Sequence preferences of a minibinder for a Cyclobacteriaceae response regulator

The target is a response regulator from Cyclobacteriaceae, with the sequence: MLAFDSIVLIDDDPINNLINKRLLNRLNLCNEIAEFLEAENALKEIKRLDSDKRLLIFLDINMPIMNGWDFLKKYEQICSHRDDIILMLSSSIDYQDRKKSRMFKPVKGFIEKPLTNQKLFEILPEYVKNE

The starting minibinder has the sequence: NEKKDLIKDMKKILKEYYPGYDIDDLDDEELYSKLKEGVDKSPSFKKKVLKDLPELGELIKRYEELEKKQ

Modelled complex:
């Protein structure tokens, strides 16, 4: 049985999504990985999903129109019933951003890009093996 | 062939812009497809390419032209 029903990658940069997708496929965490270039489209899809589906969501902070923080606020308003895990991704570590991310209950980690197996293991050791 | 040479050049540019990323491991056709989708559907990525990576933008166009000749 897989730990998650789907992985959702939300980043306006297709290279980030593609690289992360390849890493996550090798880890066998779920059978389905969805990529979104726009946060609003990702939110619409997540809203449509059965709340019994458990998602692992990788959310970039810096996106135009609806950034990662805007996504989190809206997610709390319309998806608070869901039991998803959200991992924030950033090009650089900012202490205030890291602290801010912890104010959102579904956020379980704040990761500096690029995403690696080691970084995931450190945050989600119950799901990711350190190999 | 000419398509493989274009991908090699794209990867060279991407490796400089995305240091520490495993660019060489990316599937060639999937890389082109995602770059094209990004340029077509993400205004922010299109702006980044036009501003910061104009050579990448040109390579994407040349690859597209080769596909149309098929």

Every structure and every statement about binding comes from prediction rather than measurement.

The first design introduces Tyr18Leu, Asp25Gln and Leu31Trp into the binder and loses heavily on predicted affinity against the starting sequence, which remains the parent. In a binder loop, Tyr18 hydrogen-bonds to target Asp13 and rests against target Ile15, whereas leucine keeps only the nonpolar contact. Gln25 gives up a backbone hydrogen bond to target Arg22, and Trp31 only grazes target Leu18.

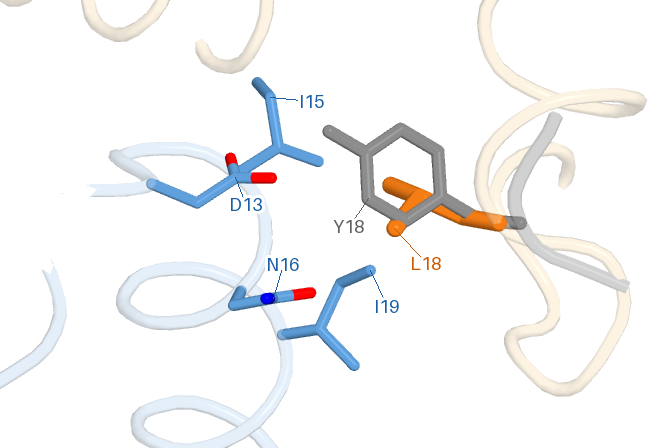
Tyr18Leu is shown near target Asp13 and Ile15, with the old side chain gray, the new one orange and target residues blue. These views use one predicted model apiece and draw its polar contacts as dashes; the description keeps to bonds found in a majority of the models.

With Leu35Arg, Glu37His and Phe45Asn, the binder is expected to bind much less tightly. No reliable pose emerges, so the new contacts are unknown. In the parent, Leu35 of helix 2 meets target Ile15 and Phe45 of helix 3 covers target Asp13 and Pro14, packing that polar replacements probably disrupt.

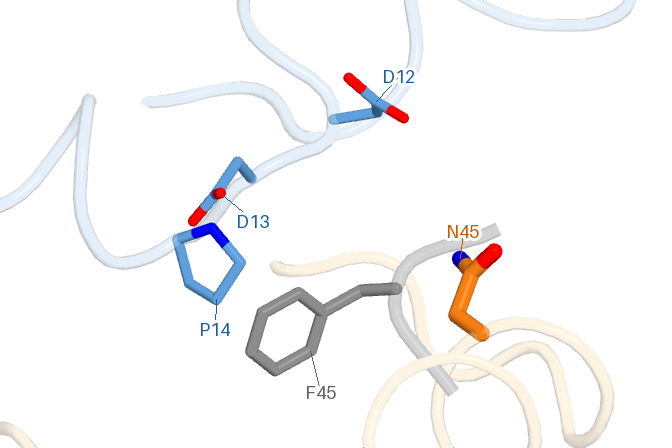
Phe45Asn is overlaid on the parent pose beside target Asp12, Asp13 and Pro14.

Relative to the parent sequence, Leu14Glu, Asp25Glu and Leu26Phe make a far poorer predicted binder. Glu25 adds a salt bridge to target Arg22, and Phe26 retains contact with target Leu18 and Ile19. However, Glu14 in helix 1 scarcely reaches the hydrophobic target Ile15, and binder Glu30 loses its salt bridge to target Lys21, losses that may outweigh the gain.

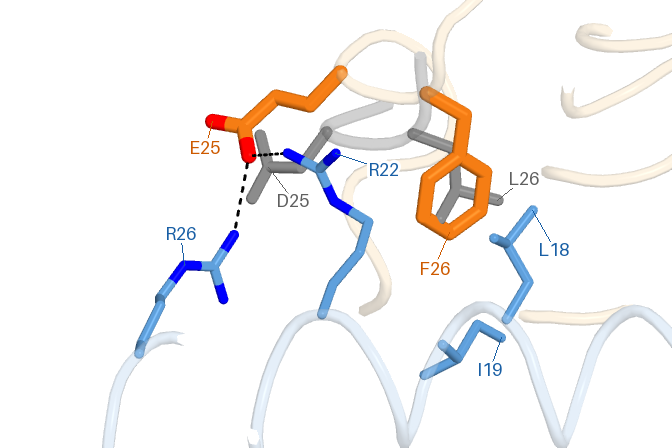
Leu26Phe and Asp25Glu appear with target Leu18, Ile19 and Arg22.

The design carrying Tyr18Leu, Asp25Leu and Glu37Tyr falls far behind the parent in computed affinity. Leu25 preserves the backbone bond to target Arg22, and Tyr37 settles against target Leu37. As in the first design, though, the links to target Asp13 from position 18 and to target Lys21 from Glu30 disappear.

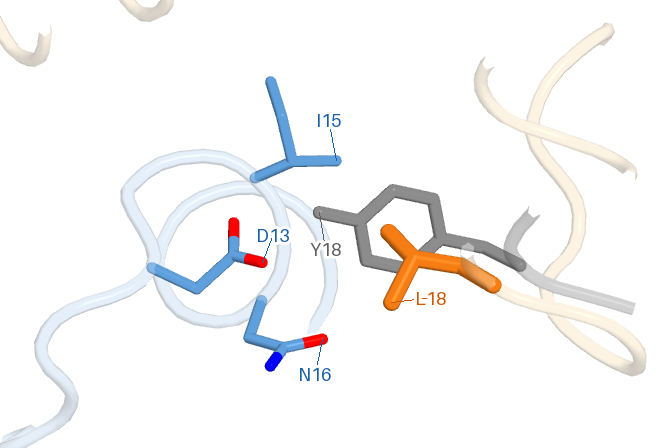
Tyr18Leu is drawn with target Asp13, Ile15 and Asn16.

With Tyr18Phe, Asp22Ser and Lys41Gln, binding is expected to be much weaker. Phenylalanine still lies against target Asp13 and Ile15 but lacks the hydroxyl that bonds to the carboxylate. This suggests that the ring alone is insufficient, although the accompanying mutations, both at marginal contacts, prevent a firm attribution.

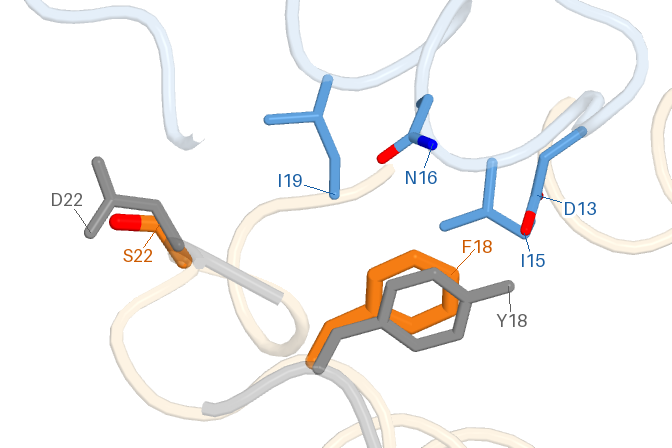
Tyr18Phe and Asp22Ser are shown with target Asp13, Ile15 and Ile19.

Asp9Lys, Tyr18Ser and Glu65Lys yield a much poorer modelled binder than the parent. Positions 9 and 65 have no lasting contact with the target before or after mutation. Suspicion therefore falls on the short Ser18, which abandons both target Asp13 and Ile15, though the charge reversals could act indirectly.

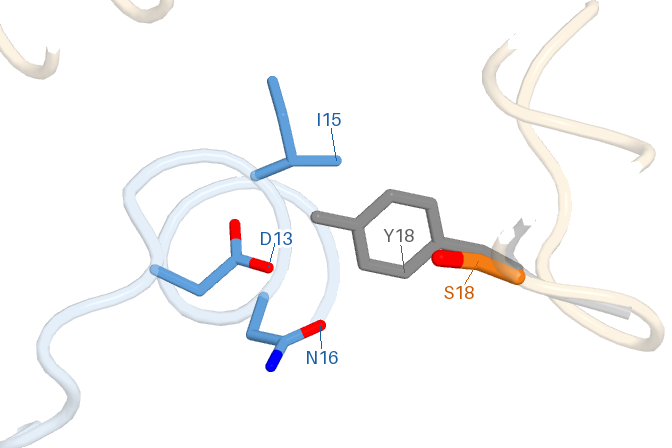
Tyr18Ser appears beside target Asp13, Ile15 and Asn16.

Against the parent, the design with Asp25Gly, Lys34His and Ser42Val wins on predicted affinity and becomes the new parent sequence. In helix 2, Lys34 pairs with target Glu35 but sits near the positive target Lys21. A largely neutral histidine hydrogen-bonds to the same glutamate and stays against target Leu18, plausibly with less repulsion. Gly25 keeps the backbone bond to target Arg22, which needs no side chain, while Val42 retains contact with target Leu37 but loses a hydrogen bond to the backbone of target Asp12. The separate contributions are unresolved.

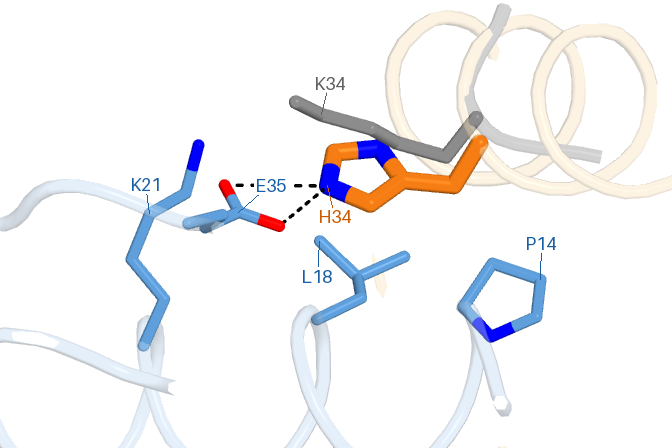
Lys34His is shown among target Pro14, Leu18, Lys21 and Glu35.

With Leu31Met, Glu37Pro and Lys48Gly, the binder is expected to bind far less tightly than this new parent. Met31 still contacts target Leu18, but Pro37 leaves target Leu37 and Gly48 removes a salt bridge to target Asp13. Proline and glycine may also destabilize helices 2 and 3, respectively.

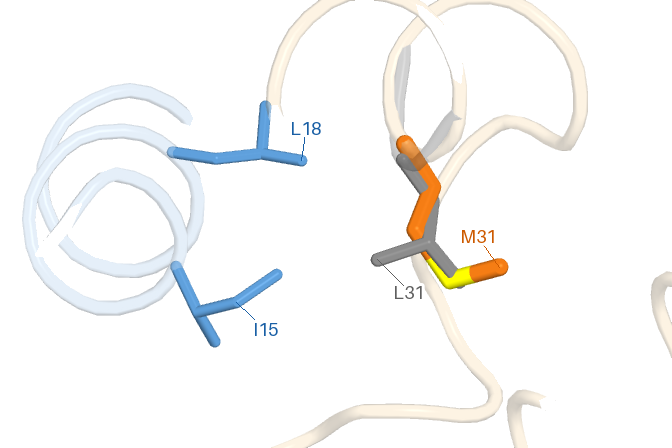
Leu31Met is drawn with target Ile15 and Leu18.

Tyr21Arg, Glu30Asp and His34Phe together make a much poorer predicted binder. Each mutation preserves some packing but removes a polar interaction, with target Asn16, Lys21 and Glu35, respectively. Aspartate appears too short to reach the lysine, and the wider footprint of Phe34 evidently does not compensate.

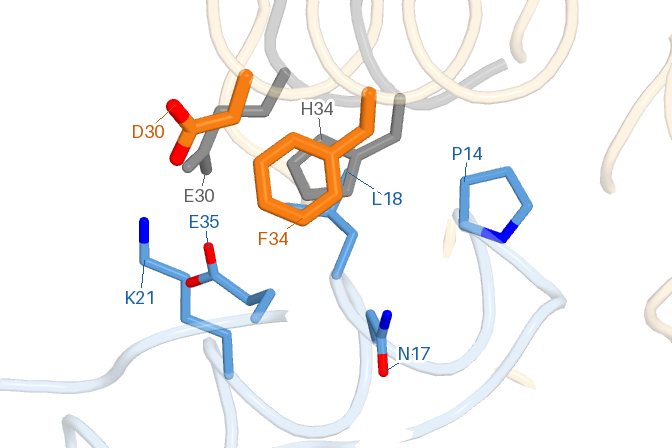
His34Phe and Glu30Asp appear with target Leu18, Lys21 and Glu35.

The design combining Leu14Val, Tyr21Ile and Asp22Asn loses to the parent on computed affinity. Neutral Asn22 cannot maintain the salt bridge that the parent's Asp22 makes with target Arg22, and Ile21 holds only target Ile19. Binder Leu26 and Leu31 also slip off target Ile19 and Leu18, so looser hydrophobic packing may contribute.

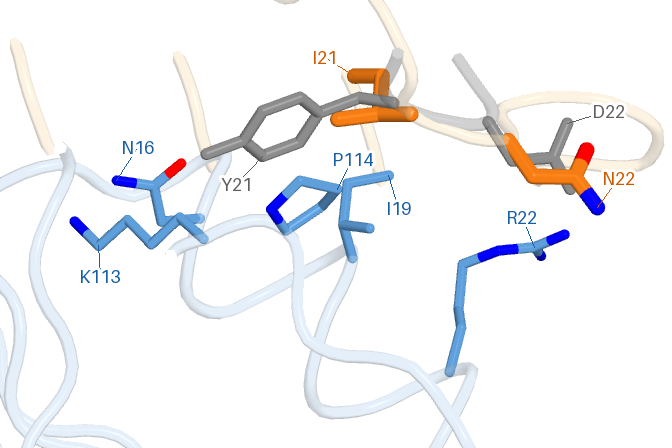
Tyr21Ile and Asp22Asn are shown with target Asn16, Ile19, Arg22 and Pro114.

With Tyr18Leu, Glu30Arg and Glu37Asp, much weaker binding is expected. Target Asp13 loses both its hydrogen bond from position 18 and its salt bridge with binder Lys48. Arg30 still touches target Leu18, but its positive charge cannot pair with target Lys21.

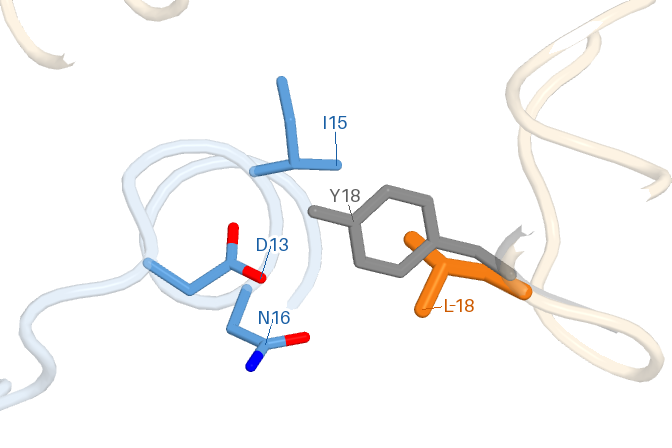
Tyr18Leu is seen alongside target Asp13, Ile15 and Asn16.

Relative to the parent, Asp22Trp, Gly38Phe and Val42Asp give a far poorer modelled binder. Trp22 trades its salt bridge for packing against target Arg22, Leu23 and Arg26, Phe38 meets target Pro14, and Asp42 places a charge against target Leu37. Binder Glu30 and Leu31 both leave target Leu18, suggesting that the added bulk displaces helix 2.

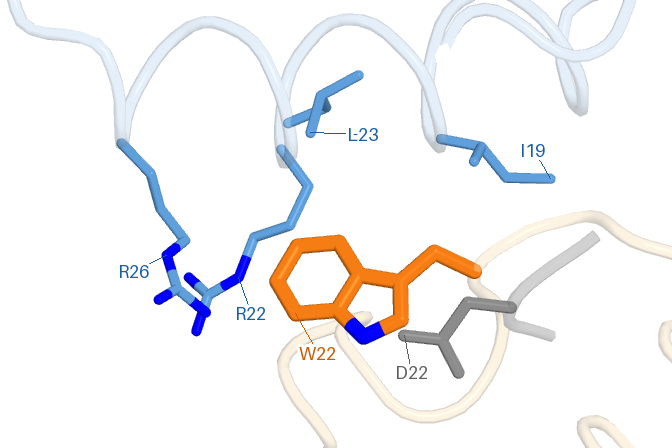
Asp22Trp is drawn with target Ile19, Arg22, Leu23 and Arg26.

The design with Pro19Ile, Tyr21Ser and Glu37Val beats the parent on predicted affinity and is carried forward as the parent sequence. The new side chains contribute little directly: binder Ile19 brushes target Pro114, Val37 brushes target Leu37, and Ser21 contacts target Ile19 without the tyrosine's hydrogen bond to target Asn16. Nearby, however, binder Tyr18 and Ile23 close onto target Ile19, and Leu26 reaches target Arg22. The gain may therefore reflect better seating of the whole loop.

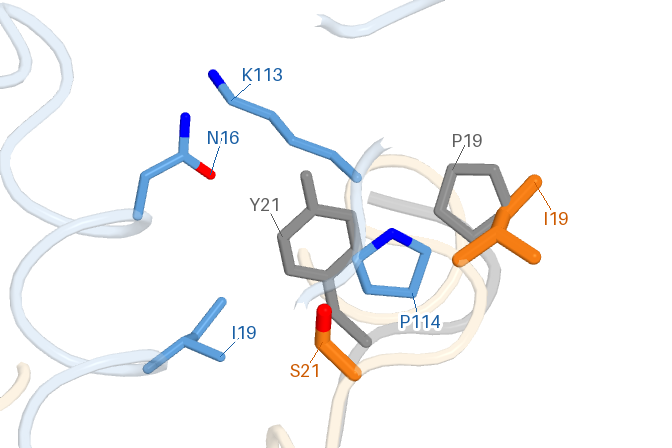
Tyr21Ser and Pro19Ile appear with target Asn16, Ile19 and Pro114.

With Ile19Leu, Leu26Tyr and Glu30Arg, the binder is expected to hold the target much less tightly. Position 19 stays peripheral, but Tyr26 loses the leucine's contact with target Ile19. Arg30 leaves target Leu18 and Lys21 altogether, consistent with repulsion from the lysine.

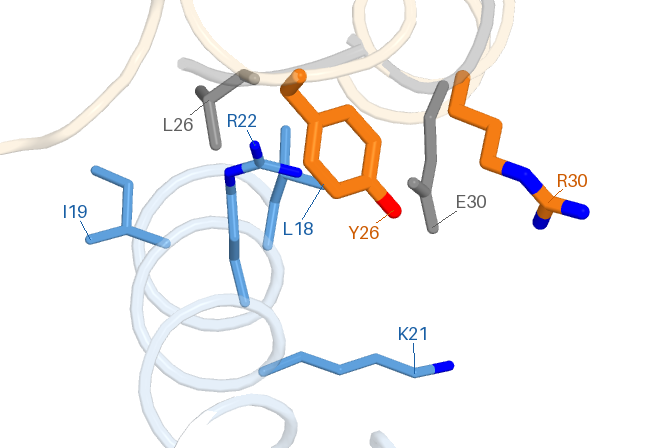
Leu26Tyr and Glu30Arg are shown with target Leu18, Ile19, Lys21 and Arg22.

Tyr18Phe, Ile23Phe and Phe45Arg make a much poorer predicted binder. Both new rings broaden their packing, and Arg45 forms salt bridges with target Asp12 and Asp13. These additions apparently fail to offset losses that include the Tyr18 hydrogen bond and the cover that Phe45 gives target Pro14 and Ile15.

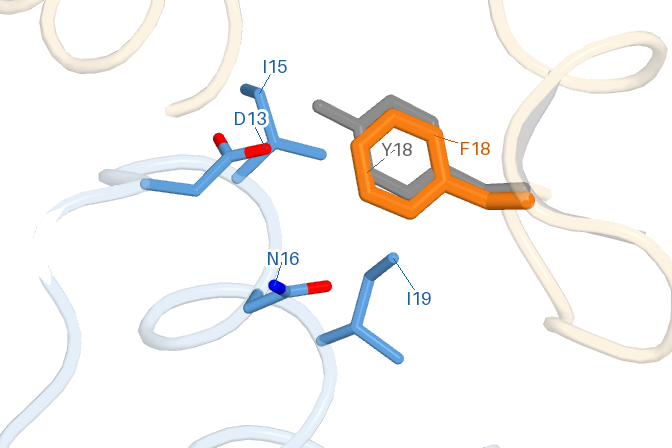
Tyr18Phe is drawn with target Asp13, Ile15, Asn16 and Ile19.

Against the parent, the design with Glu30Arg, Leu35Ile and Phe45Leu loses by a wide margin on computed affinity. It cannot be placed reliably on the target, so contacts offer no direct explanation. It reverses the charge facing target Lys21 while reshaping two side chains that lie against target Ile15 in the parent.

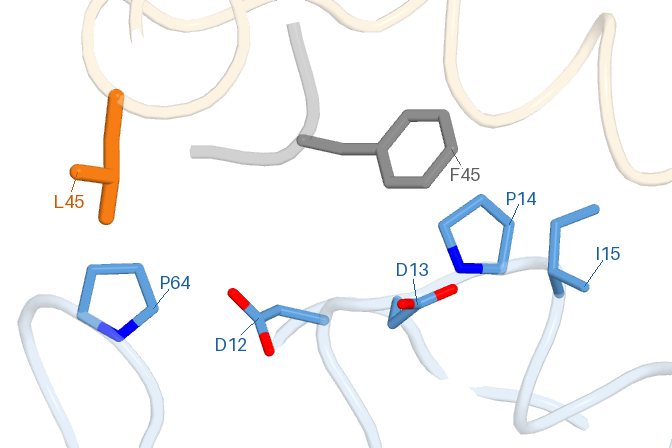
Phe45Leu is overlaid on the parent pose near target Asp13, Pro14 and Ile15.

With Gly25Trp, Leu31Trp and His34Glu, the binder is expected to bind less tightly. Trp25 keeps the backbone bond to target Arg22, but Trp31 again makes only glancing contact with target Leu18. Glu34 loses the hydrogen bond to target Glu35, an unsuitable partner for another carboxylate, and binder Glu30 switches from target Lys21 to Arg22.

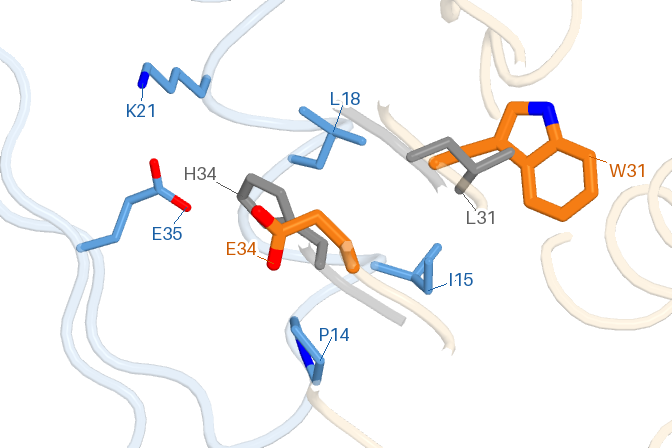
His34Glu and Leu31Trp appear with target Ile15, Leu18, Lys21 and Glu35.

Relative to the parent, Ile23Arg, Leu31Val and Phe45Met produce a far poorer predicted binder. Arg23 leaves target Ile19, the shorter Val31 hardly reaches target Leu18, and Met45 retains only target Pro14. Thinner coverage of this hydrophobic surface is a likely cause.

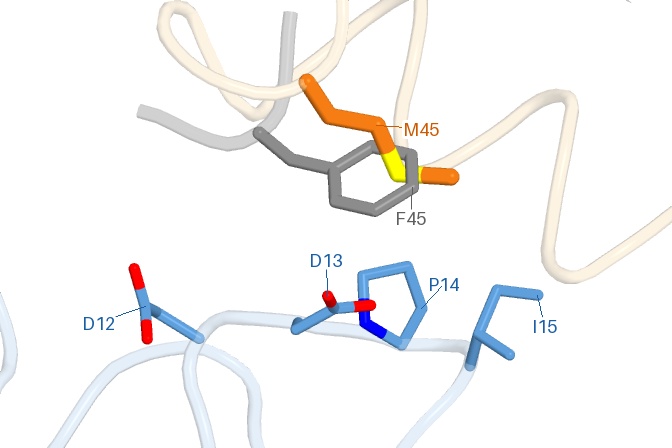
Phe45Met is shown with target Asp12, Asp13, Pro14 and Ile15.

The best design overall carries Pro19Ile, Tyr21Ser, Asp25Gly, Lys34His, Glu37Val and Ser42Val, and is predicted to bind far better than the starting minibinder. Its sequence is: NEKKDLIKDMKKILKEYYIGSDIDGLDDEELYSHLKVGVDKVPSFKKKVLKDLPELGELIKRYEELEKKQ

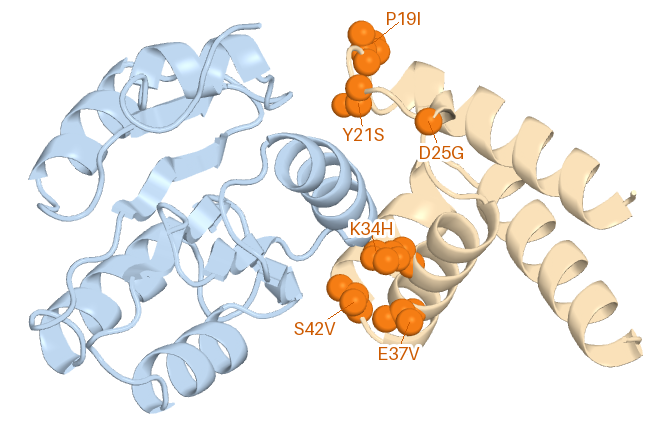
The final complex has the target in pale blue, the binder in pale orange and the mutated side chains as orange spheres.

The predictions favor a binder that covers the helical target residues Pro14, Ile15, Leu18 and Ile19 with well-fitted nonpolar side chains: isoleucine at binder position 23, leucines at 26, 31 and 35, and phenylalanine at 45. Around this patch they favor complementary polar groups, with binder Tyr18 and Lys48 engaging target Asp13, Ser44 bonding to target Asp12, Asp22 and Glu30 pairing with target Arg22 and Lys21, and His34 bonding to target Glu35. Small residues suffice at binder positions 21 and 25, and valine is accommodated at 37 and 42.

Because the mutations come in groups, each preference is an inference. Taken together, the predictions argue against removing the hydroxyl or ring of binder Tyr18, replacing Phe45, shortening Glu30 or reversing its charge, and crowding helix 2 with aromatic residues, even when such designs gain contacts elsewhere.